# Shaping a minibinder against a DUF7674 protein

The target is a DUF7674 domain-containing protein, possibly just one domain of it. Its binding site is largely helical and mixes hydrophobic, polar and acidic side chains.

Target sequence: MKQFNESLVRKMERLASITISSLQLGKKARTKRCLALADELLSKGNEEMKNAITNVYLYSVSHYLELNRYPISKMLPVTLRNEYVKQINTSGV

Starting binder, 64 residues: MSVLERRFKRLSKVGQKAVKEVLEAKKKGFSKKEIEEIIEKLRPKFKDPILYFQFRHHSKIKLQ

Predicted complex (target, then binder):
């Protein structure tokens, strides 16, 4: 159980790295495909997948977008965007 | 509030304590390799691997 969850965490970390690398290289089509894949996994995945997408992938990609002042709301597909808004509202100061 | 402040407050209590330990090591002049070792040694304090990831991510994004 623990080992399986760690494997999924590592997979989502890799997807986030690929997404961020694509942004850094200006590969807009690849960036869009990565975000679309993550959005689909969040929408259609089981609870373990939804948790990993939310708390590993989106957590790290959104942090990168925030630090680099990307237009985050325009870049995120709808499922990821809705989740990002929930994270901001829950995390409040 | 800065992005880093907001992200720090979002960490669990264990995560916040772990970040402070890493920051203290950086202030003492620990090398990148030594910092990585401290991060790895802190893994058992996290029951949830996602919370460990979030701590590690926070610590490393400042290292860039």

The binder's first helix lies against target Ser62, Glu66 and Gln87, and its fourth against target Glu13, Asn55 and Val56. Both reach target Tyr59 and His63.

Every structure and every shift in binding here comes from computation, with no measurement to confirm it. Each mutant carries one swap in the binder and is compared with the incumbent, the best design so far.

## 1. Phe53→Gln

Q: Phe53, in the fourth helix, rests against target Glu13, Val56 and Ser60. What happens when glutamine replaces the ring?

A: The swap is predicted to weaken binding, so Phe53 stays. Glutamine touches target Val9 and Glu13 but leaves Val56, and binder Arg56 loses its salt bridge. Binder His57 gains a hydrogen bond to target Ser60, which apparently cannot make up for the ring's packing.

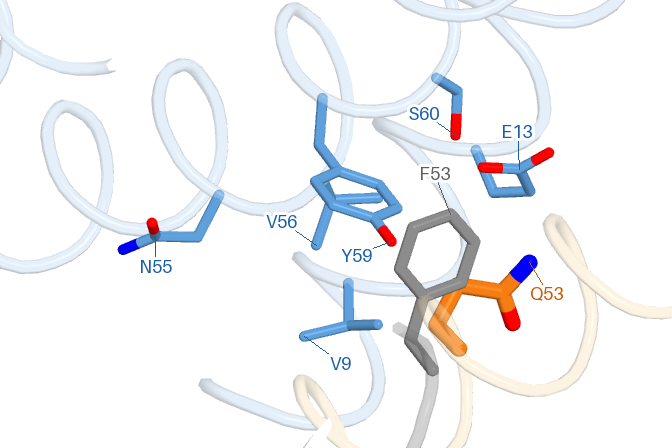
Phe53→Gln, with the old side chain in gray, the new in orange, and target residues including Glu13, Val56 and Ser60 in blue. Dashes in these pictures mark polar contacts in a single prediction; the description keeps to bonds found in a majority of the models.

## 2. Ile61→Ala

Q: Further along that helix, Ile61 leans on target His63 and Leu67. What does trimming it to alanine do?

A: It is predicted to strengthen binding, and this mutant becomes the incumbent. Alanine only grazes target His63, so added contact is no explanation. Perhaps isoleucine crowds this spot.

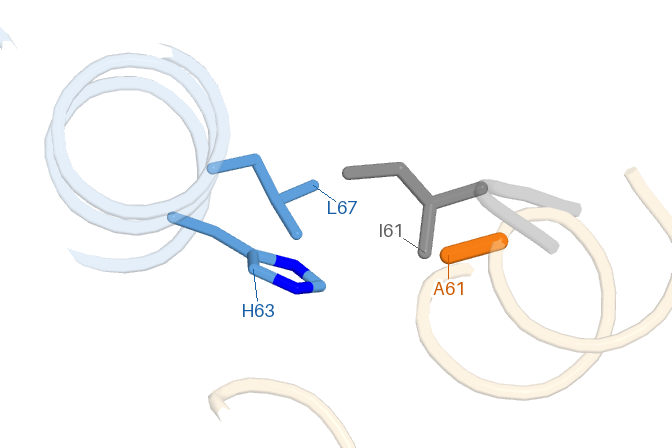
Ile61→Ala beside target His63 and Leu67.

## 3. Ala61→Val

Q: Ala61 hardly reaches target His63. How does the somewhat larger valine compare?

A: Valine is predicted to weaken binding, and alanine remains. Valine does settle against target His63, but like isoleucine it branches at the beta carbon, which may suit this helix less well.

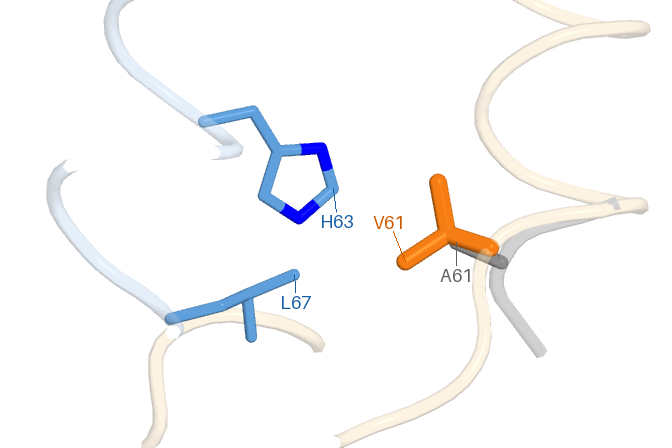
Ala61→Val beside target His63 and Leu67.

## 4. Phe53→His

Q: In the incumbent, Phe53 contacts target Glu13 and Val56. What if its ring becomes polar?

A: Predicted binding is about the same, so Phe53 is retained. Histidine keeps those contacts and hydrogen-bonds to target Glu13, Ser60 and the Val56 backbone. Meanwhile binder Arg56 loses its salt bridge, and binder Arg43 nears the like-charged target Arg10. Gains and losses may cancel.

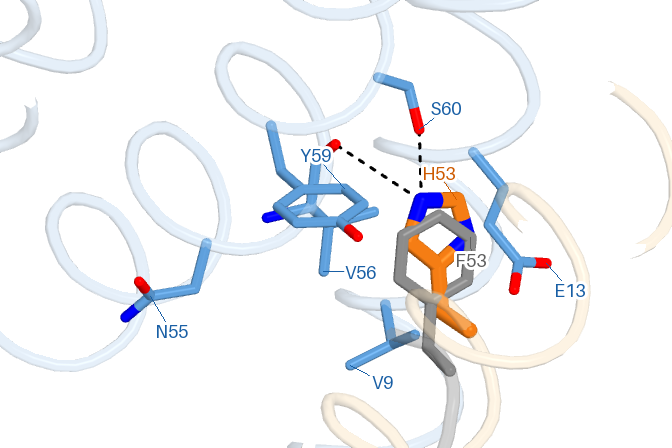
Phe53→His among target Glu13, Val56 and Ser60.

## 5. Pro49→Gln

Q: Pro49, early in the fourth helix, touches target Glu6. How does flexible glutamine fare there?

A: This mutant is predicted to bind more weakly and is dropped. Glutamine hydrogen-bonds to target Ser7 and meets Val9, so the cost may lie in losing proline's rigidity.

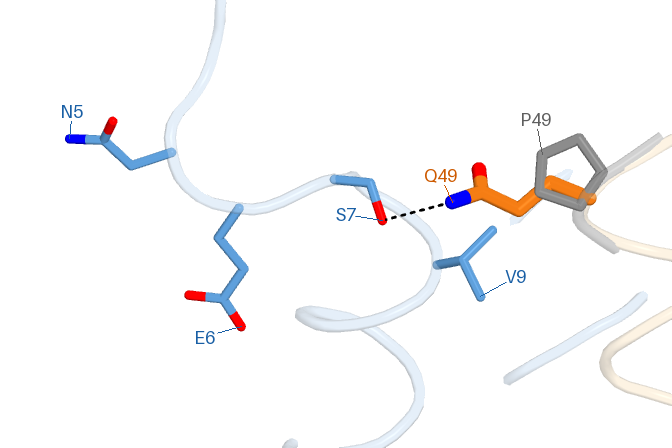
Pro49→Gln near target Glu6, Ser7 and Val9.

## 6. Gln54→Leu

Q: Gln54, in the fourth helix, hydrogen-bonds to the backbone of target Asn55 and lies against Tyr59. What does leucine do here?

A: It is predicted to weaken binding greatly, and Gln54 stays. No reliable bound arrangement emerges. Leucine's side chain cannot form that hydrogen bond, which may help position the binder.

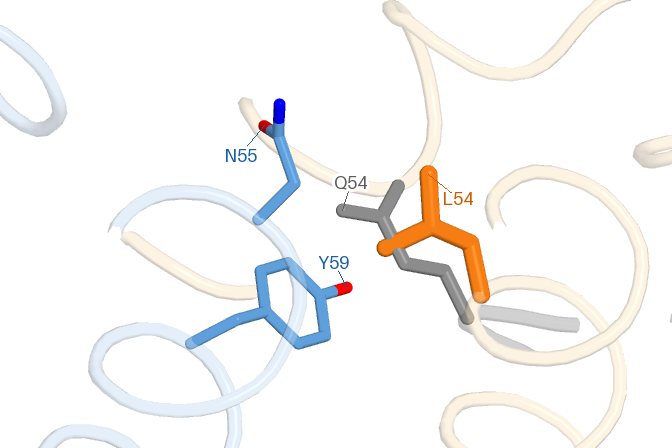
Gln54→Leu with target Asn55 and Tyr59.

## 7. Ile50→Leu

Q: Ile50, also in the fourth helix, nestles against target Asn51, Asn55 and Val56. Does changing to its isomer matter?

A: Yes, leucine is predicted to weaken binding sharply and is discarded. It keeps target Asn55 and reaches target Phe4, but leaves Asn51 and Val56. Moving the branch probably spoils the fit.

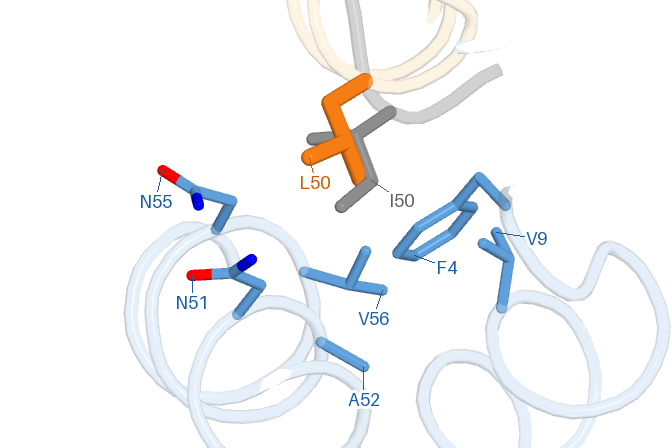
Ile50→Leu among target Phe4, Asn51, Asn55 and Val56.

## 8. Leu11→Tyr

Q: Leu11, in a binder loop, just brushes target Tyr59. What follows from placing tyrosine there?

A: Predicted binding weakens greatly, so the incumbent stands. The complex is too uncertain to read contacts from, though the larger ring may simply lack room.

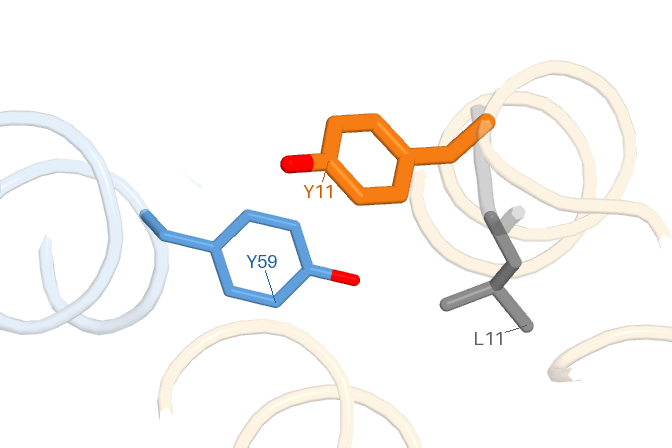
Leu11→Tyr near target Tyr59, with the mutant laid onto the earlier design's pose.

## 9. Ile50→Met

Q: What about unbranched methionine where Ile50 meets target Asn51, Asn55 and Val56?

A: The swap is predicted to weaken binding and is not kept. Methionine holds those contacts and adds target Val9 and Ala52. Keeping Val56 may explain why it suffers less than leucine, but the contacts do not explain why it trails isoleucine.

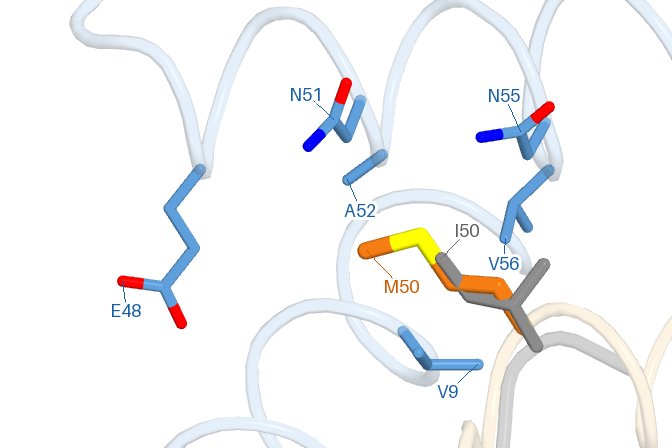
Ile50→Met among target Val9, Asn51, Ala52, Asn55 and Val56.

## 10. Gln54→Asn

Q: Gln54 reaches target Tyr59 and the Asn55 backbone. What if its amide sits on a chain one carbon shorter?

A: Asparagine is predicted to weaken binding severely, leaving Gln54 in place. The binder finds no dependable placement, which suggests that the amide needs glutamine's reach.

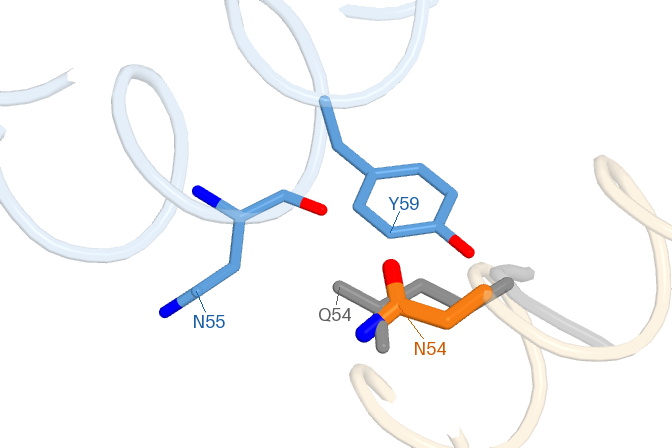
Gln54→Asn with target Asn55 and Tyr59.

## 11. Arg56→Tyr

Q: Arg56, in the fourth helix, forms a salt bridge with target Glu13. How does tyrosine compare?

A: Weaker binding is predicted, and arginine stays. Tyrosine makes no lasting target contact, and removing a positive charge near the glutamate is a plausible cost.

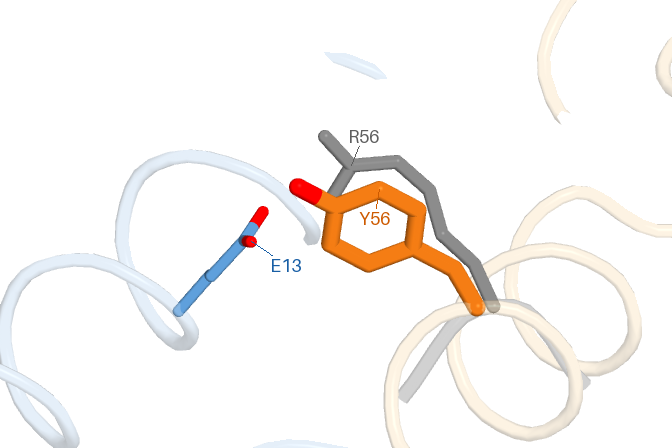
Arg56→Tyr opposite target Glu13.

## 12. His57→Phe

Q: Neighboring His57 lies against target Tyr59, Ser60 and His63, hydrogen-bonding to the last. What does a nonpolar ring do?

A: Phenylalanine is predicted to strengthen binding and is carried forward. It touches target Ile20 as well as Ser60 and His63, while binder His58 takes up hydrogen bonding to target His63. The likely benefit is better hydrophobic packing with that histidine still partnered.

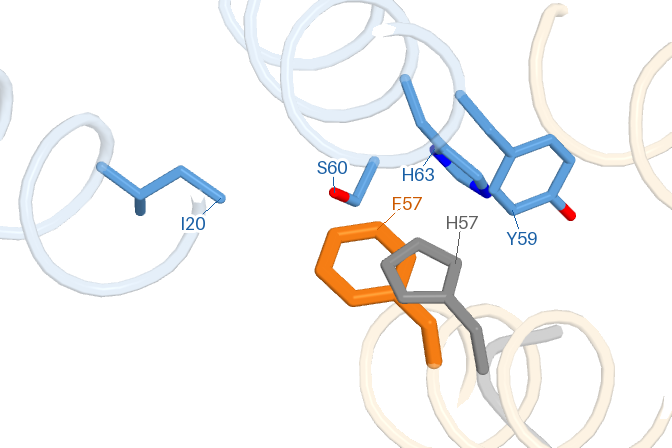
His57→Phe among target Ile20, Tyr59, Ser60 and His63.

## 13. Arg6→Leu

Q: In the first helix, Arg6 makes a salt bridge to target Glu66. What is the effect of leucine?

A: It is predicted to weaken binding, so Arg6 remains. Leucine has no stable partner on the target, and binder His58 loses its bond to target His63. The charge pair probably helps hold this side of the interface.

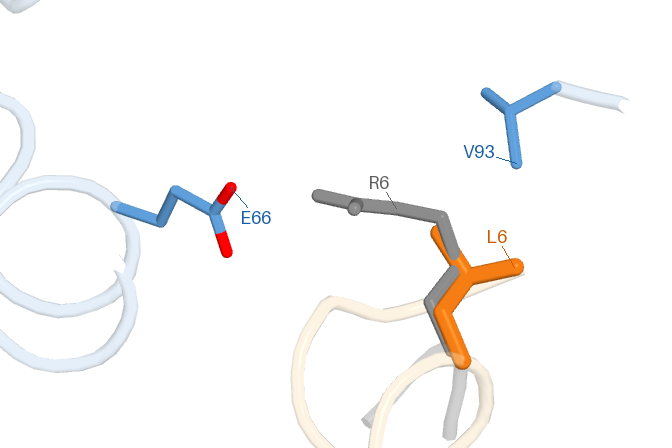
Arg6→Leu near target Glu66 and Val93.

## 14. Lys62→Val

Q: Lys62, late in the fourth helix, has no persistent target contact. What happens with valine?

A: The swap is predicted to strengthen binding, giving a new incumbent. Valine does not engage the target either. Binder Arg10 gains contact with target Ser91 and binder Pro49 leaves target Glu6, but these shifts do not clearly explain the gain.

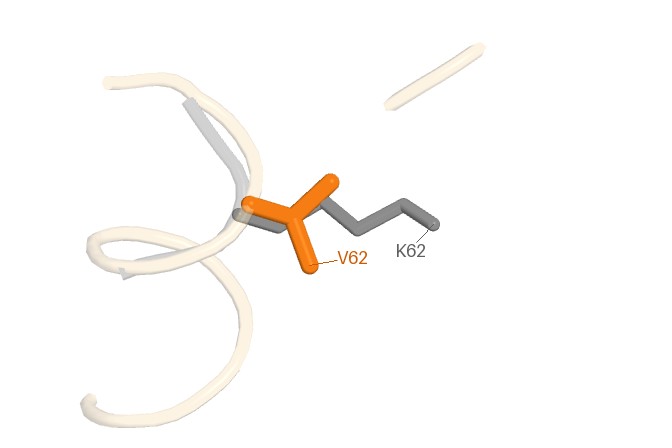
Lys62→Val, with no target residue close enough to draw.

## 15. Arg7→Phe

Q: Arg7, in the first helix, hydrogen-bonds to target Ser62 and the Tyr59 backbone, touches His63 and pairs with Glu66. How does phenylalanine fare?

A: Predicted binding barely moves, and Arg7 stays. The ring lies across target Tyr59, Ser62 and His63, and a backbone hydrogen bond links the residue to Tyr59. This packing may offset the lost salt bridge.

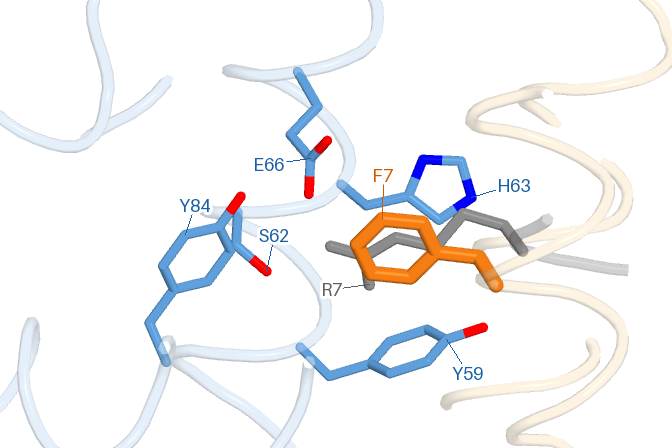
Arg7→Phe among target Tyr59, Ser62, His63 and Glu66.

## 16. Gln54→Met

Q: Gln54 bonds to the target's Asn55 backbone and rests on Tyr59. What about methionine, of similar length?

A: Methionine is predicted to weaken binding greatly and is rejected. It touches both residues without the hydrogen bond. The first helix's contacts also shift, with binder Val3 and Leu4 leaving target Leu67. Taken with leucine and asparagine, this suggests that both length and amide matter.

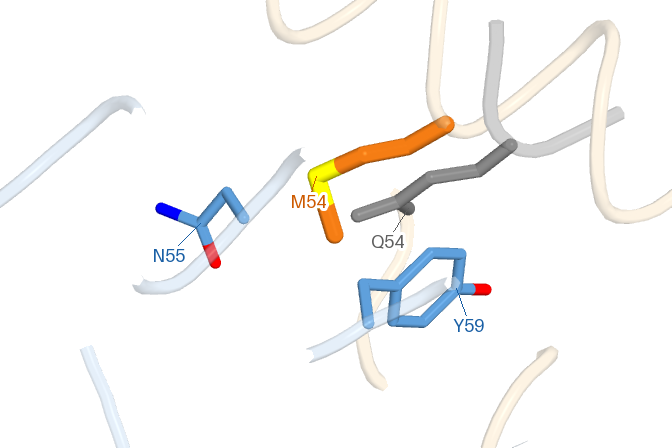
Gln54→Met with target Asn55 and Tyr59.

## 17. Val3→Leu

Q: Val3, early in the first helix, sits against target Glu66 and Leu67. What does a slightly larger side chain do?

A: A steep fall in binding is predicted, so valine is kept. Leucine touches target Glu66 but loses Leu67, perhaps because only a compact side chain tucks in there.

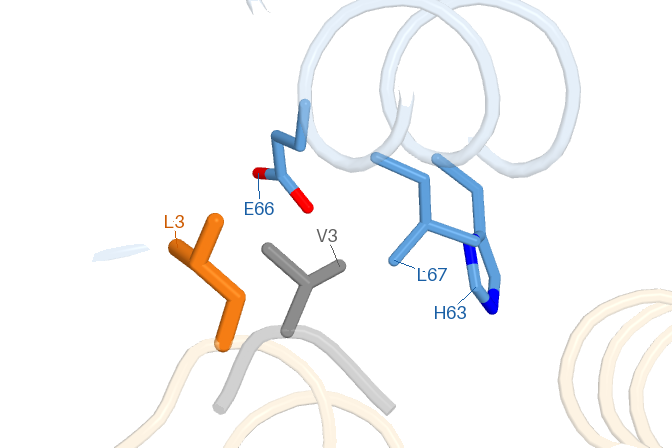
Val3→Leu beside target His63, Glu66 and Leu67.

## 18. Arg56→Lys

Q: Arg56 pairs with target Glu13. What if lysine carries the charge?

A: Binding is predicted to be essentially unchanged, and the incumbent holds. Lysine forms no steady bridge, so, set beside tyrosine, it suggests that nearby positive charge matters more than a fixed pairing.

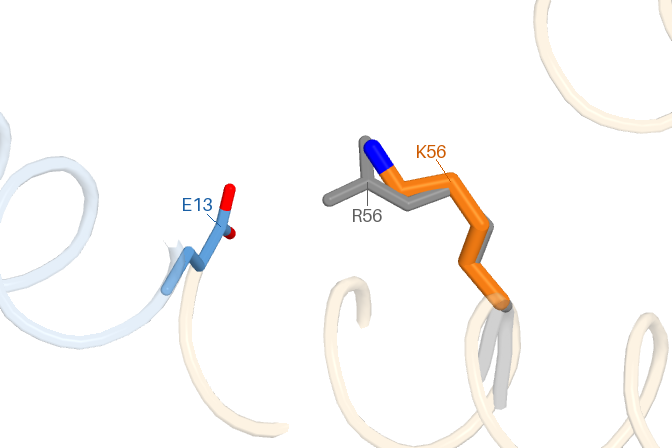
Arg56→Lys opposite target Glu13.

## 19. Ile50→Gln

Q: Ile50 now contacts target Val9, Asn55 and Val56. How does polar glutamine compare?

A: The two are about level in predicted binding, so isoleucine stays. Glutamine still touches target Asn55 and Val56 and adds a hydrogen bond to Asn55. That bond, which leucine and methionine lack, may compensate for losing isoleucine's fit.

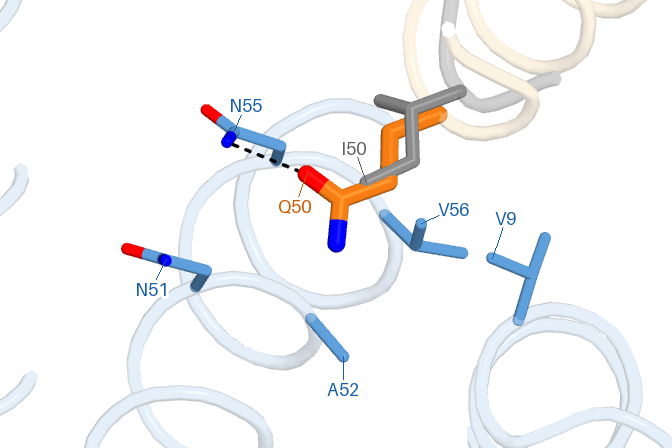
Ile50→Gln among target Val9, Asn55 and Val56.

## The final design and what the target wants

The best design carries Ile61→Ala, His57→Phe and Lys62→Val, and is predicted to bind far more strongly than the starting binder.

Final sequence: MSVLERRFKRLSKVGQKAVKEVLEAKKKGFSKKEIEEIIEKLRPKFKDPILYFQFRFHSKAVLQ

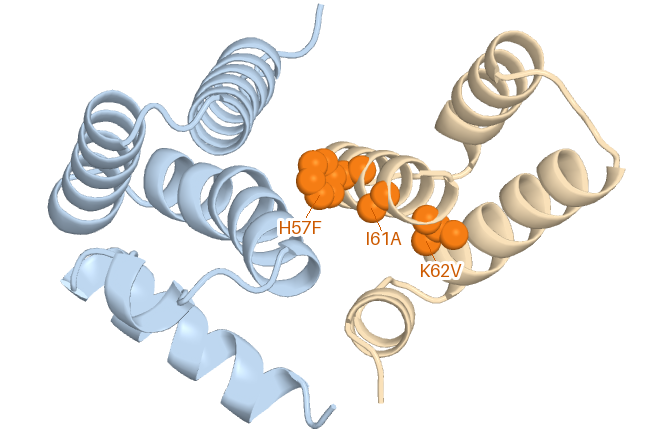
The final complex, with the target in pale blue, the binder in pale orange and side chains that differ from the start as orange spheres.

On the binder's fourth helix, the predictions favor Gln54 reaching the backbone of target Asn55, a ring at 53 over target Val56, and phenylalanine at 57 toward target Ile20, with binder His58 bonding to target His63. They also favor proline at 49, isoleucine or glutamine at 50, a positive charge at 56, small alanine at 61 and, for unclear reasons, valine at 62.

On the first helix, they favor compact Val3 against target Leu67, Arg6 paired with target Glu66, and arginine or phenylalanine at 7.

They weigh most heavily against replacing binder Gln54, putting leucine at 3 or 50, and putting tyrosine at 11. At this site, even a chemically conservative swap can carry a large predicted cost when it alters reach or shape.